The target was a DUF2383 domain-containing protein from Flavobacteriales, possibly just one domain of it. The site was a helical surface where aliphatic and aromatic side chains lay among polar and acidic ones.

Target sequence: MEYKIQIQILNSLLELNNDRIIIYTMVRNEIIYHDLKKTLTSCIQKSLLFKEQLKDERNRLVSQAKVNYKAKPNQEFFNIWLEINECLSLQKHRRINSLFNASENIFESTYTNTLKEDNLKHLSLKHKNLILKQKELLKAS

Starting minibinder, 69 residues: MRRRRLGSSGDRRERRRRRKEFRKLFRRYQKYIAKAIEDFARGKIDEDELFEELMDLWEEFKELALELV

The binder met this surface with two helices. From the first, Phe22 and Phe26 packed against target Met26, and Ile33 against target Trp81. From the second, Trp58 lay among target Asp19, Ile22, Ile23, Phe78 and Trp81, while Phe61, Ala65 and Leu66 gathered around target Ile22.

All structures and binding outcomes here came from a structure prediction model, not from measurements. Each round made one mutation in the best design so far, the incumbent, and was judged against it.

## Round 1: M55L

M55L, in the second helix, scored level with the starting design and was not kept. Leucine reached target Pro73 and Phe78 just as methionine had, although binder Lys62 lost its contact with target Asn18. Either hydrophobic side chain seemed able to cover this patch.

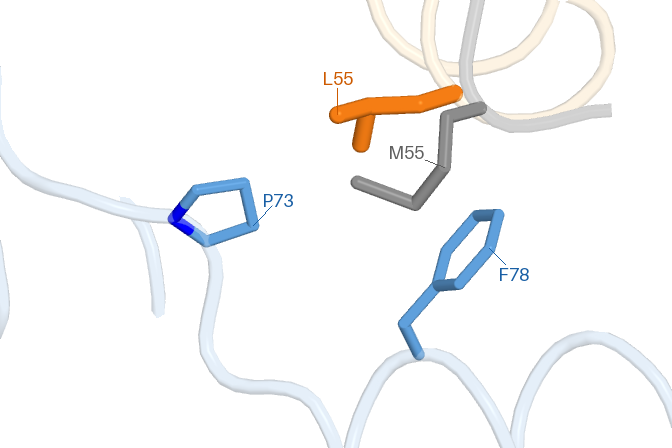
M55L beside target Pro73 and Phe78, with the old side chain in gray, the new one in orange and target residues in blue. The close-ups each come from a single predicted structure, whose polar contacts are dashed; a bond that most other predictions lack is treated as absent in the text.

## Round 2: I33Q

With I33Q in the first helix, the design scored about the same, so isoleucine stayed. Packing against target Trp81 gave way to a hydrogen bond with target Asn85, and binder Glu59 came near the like-charged target Asp19. The new polar contact may have roughly offset what was lost.

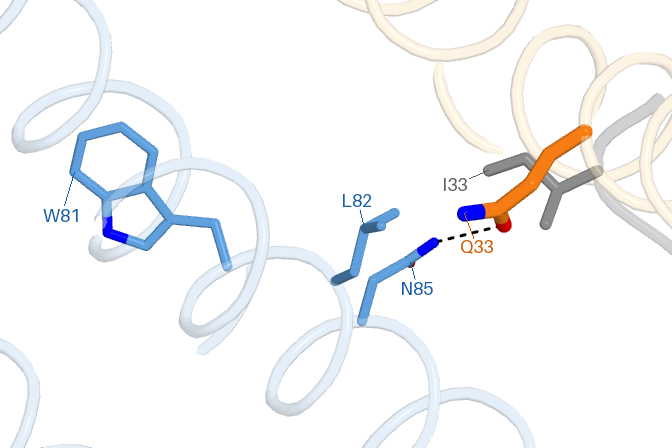
I33Q with target Trp81, Leu82 and Asn85.

## Round 3: V69M

V69M scored far below the incumbent. Val69, the binder's last residue, sat just beyond the second helix against target Ile21 and Thr25. With methionine there, the binder could not be placed with confidence. A long, flexible chain may fit poorly where compact valine had rested, but there were no reliable new contacts to check this against.

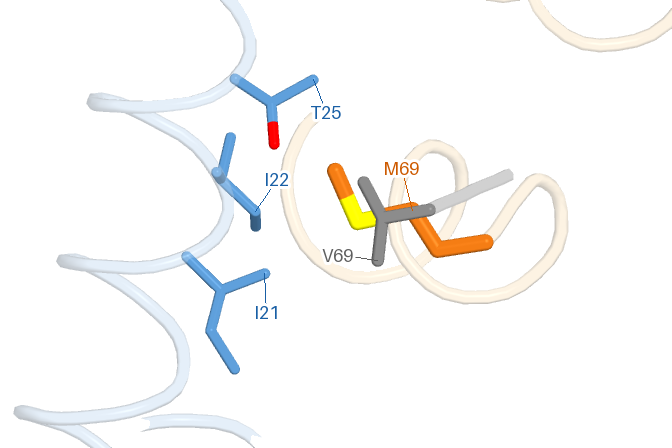
V69M near target Ile21, Ile22 and Thr25.

## Round 4: F22L

The first-helix mutation F22L scored on a par with the incumbent and was set aside. Leucine retained target Thr25 and Met26 but no longer reached target Ile22. Elsewhere, gains such as binder Phe26 meeting target Asn85 may have balanced losses such as the hydrogen bond from binder Trp58 to target Asp19.

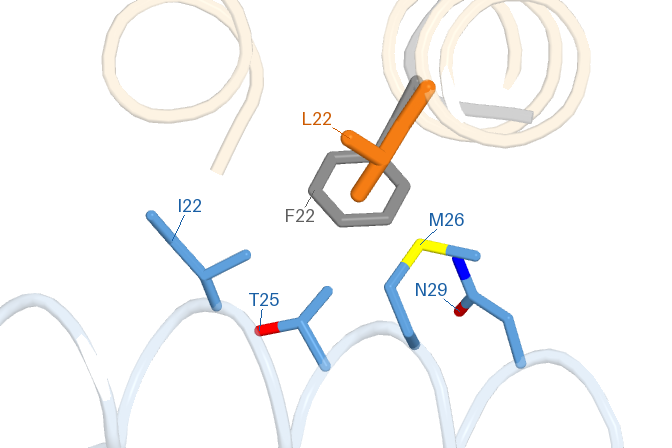
F22L among target Ile22, Thr25, Met26 and Asn29.

## Round 5: V69G

The V69G variant scored far below the incumbent, and its position on the target was uncertain. Glycine has no side chain to lay against target Ile21 and Thr25, and it also loosens the backbone. Either effect could have cost the binder an anchor at its tail.

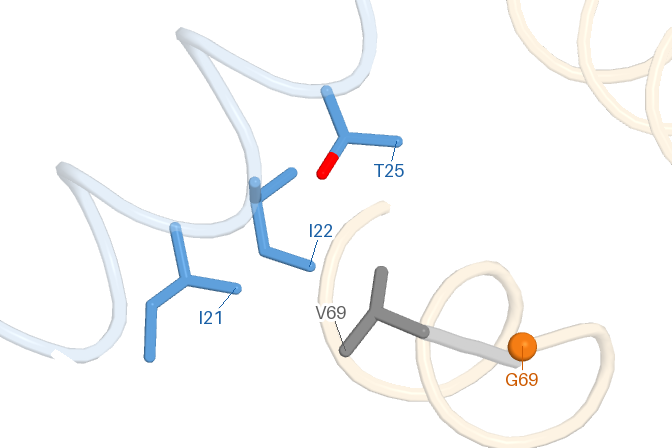
V69G alongside target Ile21, Ile22 and Thr25.

## Round 6: R5D

R5D reversed a charge in the binder's N-terminal loop and scored much like the starting design, which remained the incumbent. Neither arginine nor aspartate made a lasting contact with the target, which probably explains the indifference.

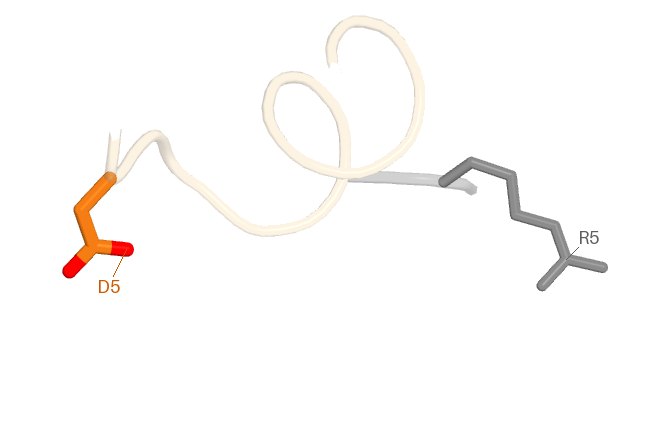
R5D, with the old binder laid onto the new pose and no target residue close enough to draw.

## Round 7: L66I

L66I, near the end of the second helix, scored far above the starting design and became the incumbent. Isoleucine touched the same target residues as leucine, Asn18 and Ile22. Around it, binder Phe61 gained target Trp81 and binder Lys62 gained target Ile22, which binder Phe22 let go. Binder Gln30 traded its hydrogen bond with target Ser89 for packing, and binder Trp58 lost its hydrogen bond to target Asp19.

Isoleucine branches closer to the backbone than leucine and may have seated the helix more snugly, though the contacts alone did not explain so large a gain.

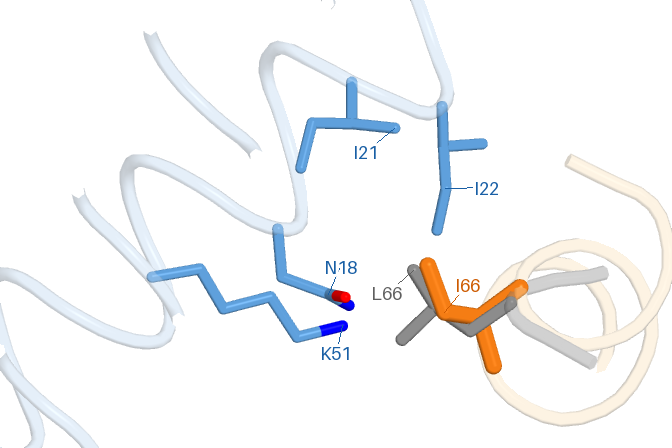
L66I with target Asn18, Ile21, Ile22 and Lys51.

## Round 8: I33L

I33L scored far below the new incumbent. Isoleucine had rested against target Trp81, whereas leucine only grazed target Asn85. Binder Tyr29 picked up the tryptophan, but binder Phe61 lost it, and binder Gln30 returned to hydrogen bonding with target Ser89. In this background, moving the branch point apparently disturbed the packing around target Trp81.

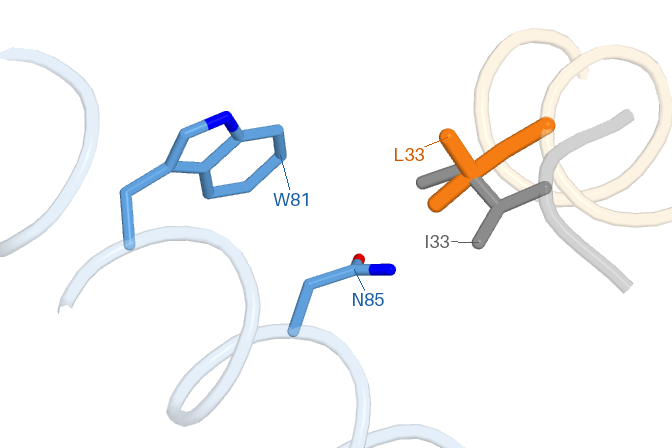
I33L next to target Trp81 and Asn85.

## Round 9: I33G

Removing that side chain with I33G also scored far below the incumbent. Glycine made no persistent contact, target Trp81 lost both this position and binder Phe61, and binder Phe26 came away from target Leu88. Hydrogen bonds to target Asp19 and Ser89 returned without rescuing the design, suggesting that the packing mattered more.

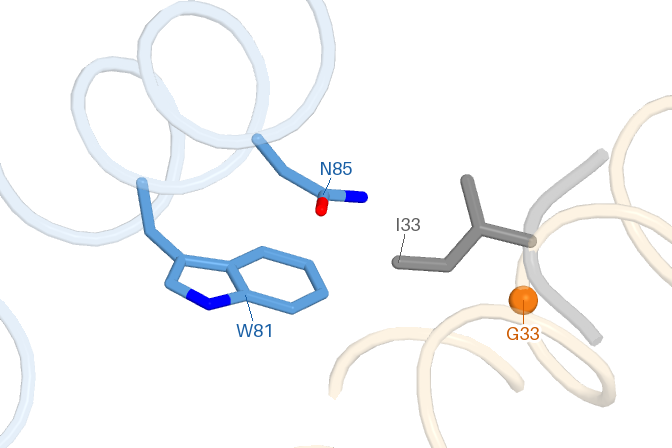
I33G with target Trp81 and Asn85.

## Round 10: V69Q

With V69Q, the design scored far below the incumbent. Valine had covered target Ile21 and Thr25, but the glutamine variant yielded no trustworthy binding arrangement. A longer hydrophobic residue, glycine and now a polar amide had all failed, so this spot probably favored valine's short, branched, nonpolar shape.

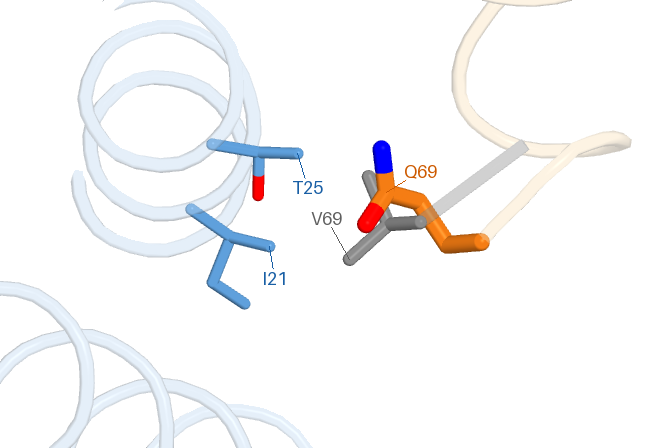
V69Q beside target Ile21 and Thr25.

## Round 11: K62Y

K62Y, in the second helix, scored about even with the incumbent and was not carried forward. Lysine had formed a salt bridge with target Asp19 and leaned on target Ile22. Tyrosine packed against both and against target Asn18, to which it also hydrogen bonded. The ring's broader contact plausibly compensated for the missing charge pair.

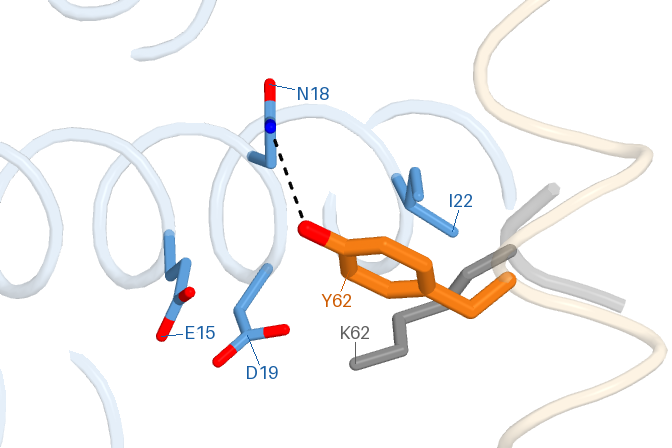
K62Y among target Glu15, Asn18, Asp19 and Ile22.

## Round 12: R27Q

The first-helix mutation R27Q scored below the incumbent. Binder Arg27 had formed a salt bridge with target Glu30, while the shorter, neutral glutamine found no stable partner. Binder Phe61 also slipped off target Trp81. The charge pair likely helped hold this edge of the interface in place.

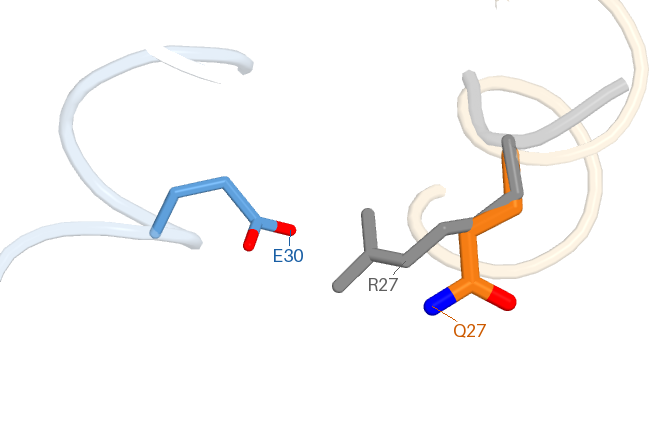
R27Q opposite target Glu30.

## Round 13: F22L

F22L, now made in the design carrying Ile66, scored below the incumbent. Phenylalanine had covered target Thr25 and Met26, but leucine kept only Thr25. Binder Phe61 lost target Trp81, although binder Val69 gained target Ile22. In round 4, leucine had still reached target Met26, which may be why the same mutation was harmless then.

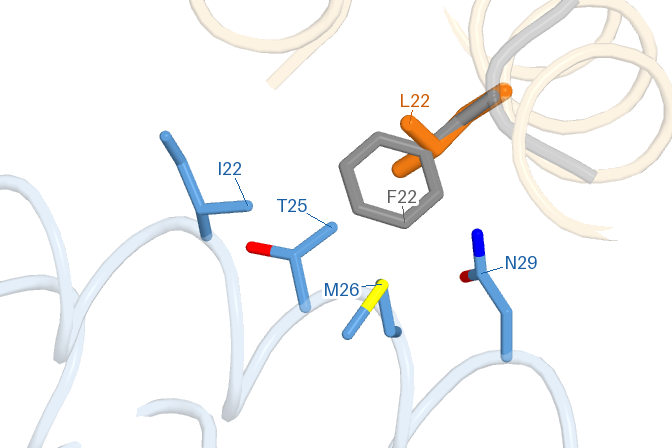
F22L with target Ile22, Thr25, Met26 and Asn29.

## Round 14: F51H

F51H, early in the second helix, scored above the incumbent and was carried forward with L66I. Phenylalanine had packed against target Gln75 and Phe78, whereas histidine only brushed them. A smaller, more polar ring might suit a position beside a glutamine, but the lighter contacts did not themselves account for the improvement.

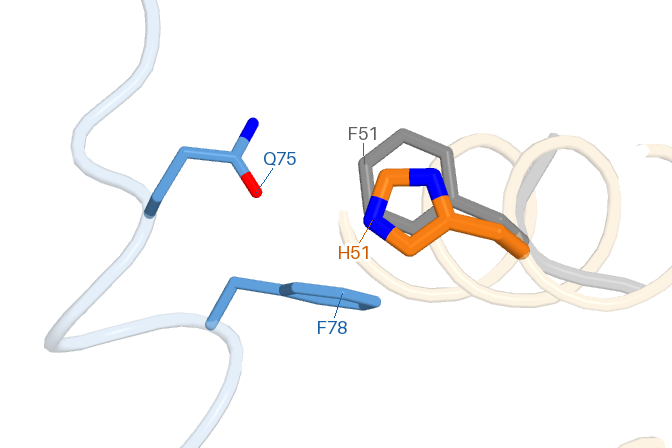
F51H near target Gln75 and Phe78.

## Round 15: F26H

Adding F26H in the first helix gave a design that scored above the incumbent and replaced it. Phenylalanine had touched target Met26, Glu30 and Leu88. Histidine kept only Met26 of these but added a hydrogen bond to target Asn85. Binder His51 also settled against target Phe78, and binder Trp58 reached target Phe77. A ring that can both pack and hydrogen bond seemed well matched to this partly polar patch.

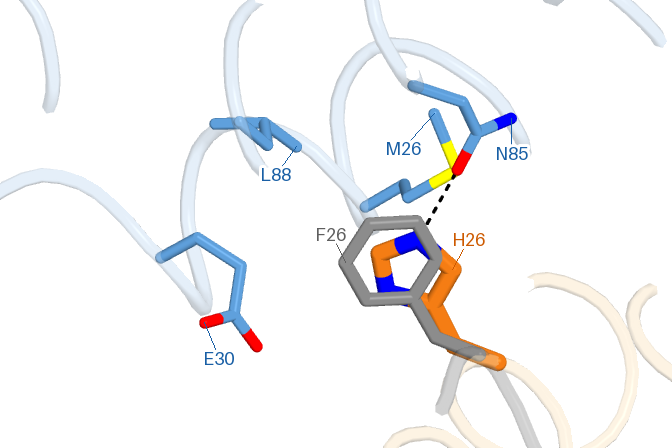
F26H surrounded by target Met26, Glu30, Asn85 and Leu88.

## Round 16: I33L

I33L, made with both histidines present, scored level with the incumbent and was not adopted. Leucine packed against target Trp81 and Asn85 as isoleucine did, although binder Arg23 lost its salt bridge to target Glu30 and binder Met55 lost target Gln75. Unlike in round 8, the tryptophan contact survived, which may explain the tolerance.

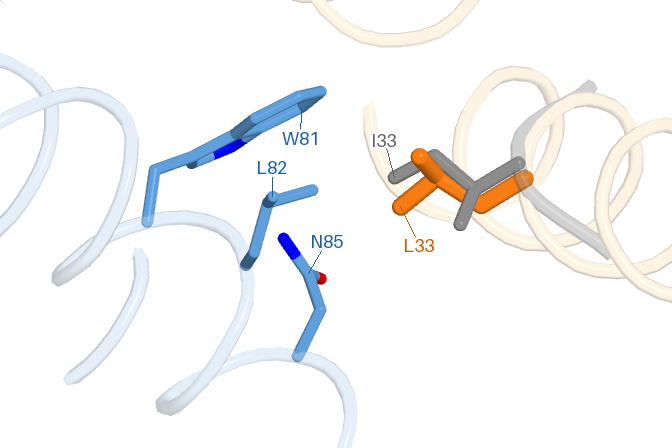
I33L alongside target Trp81, Leu82 and Asn85.

## The final design and what the target wants

The best design came from round 15 and carried L66I, F51H and F26H. It scored far above the start, with a confidently predicted interface.

Final sequence: MRRRRLGSSGDRRERRRRRKEFRKLHRRYQKYIAKAIEDFARGKIDEDELHEELMDLWEEFKELAIELV

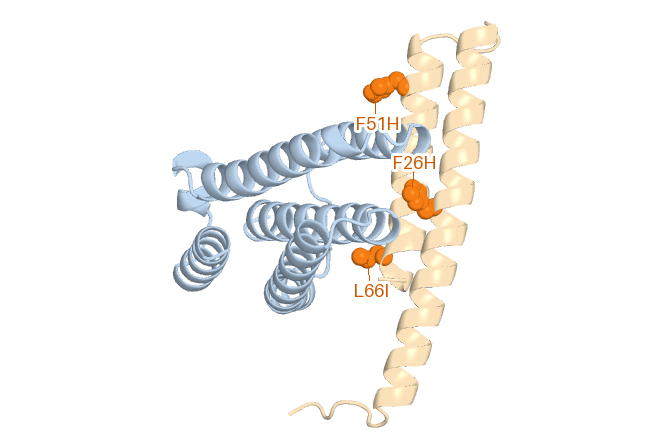
The whole final complex, with the target in pale blue, the binder in pale orange and the side chains changed from the start as orange spheres.

The predictions favored a hydrophobic core on the binder's second helix, with Leu54, Met55, Trp58 and Phe61 covering target Ile22, Ile23, Met26, Phe77, Phe78, Trp81 and Leu82. Of those binder residues only Met55 was varied, and it accepted leucine, so the case for the others rested on contacts alone. Toward the binder's tail, the preference was for beta-branched side chains: Ile66 against target Asn18 and Ile22, and Val69 against target Ile21 and Thr25.

Around that core, the predictions favored histidine over phenylalanine at binder positions 26 and 51, and arginine at 27 to pair with target Glu30. Binder position 62 could meet target Asp19 with either lysine or tyrosine. Phenylalanine at binder position 22 and isoleucine at 33 were the dependable choices, since leucine at either was tolerated in one background and costly in another, and glutamine at 33 was tried only in the starting design.

For predicted binding, the binder changes to avoid were methionine, glycine or glutamine at 69, glycine at 33 and glutamine at 27. Even swaps between leucine and isoleucine needed checking in the design that would carry them.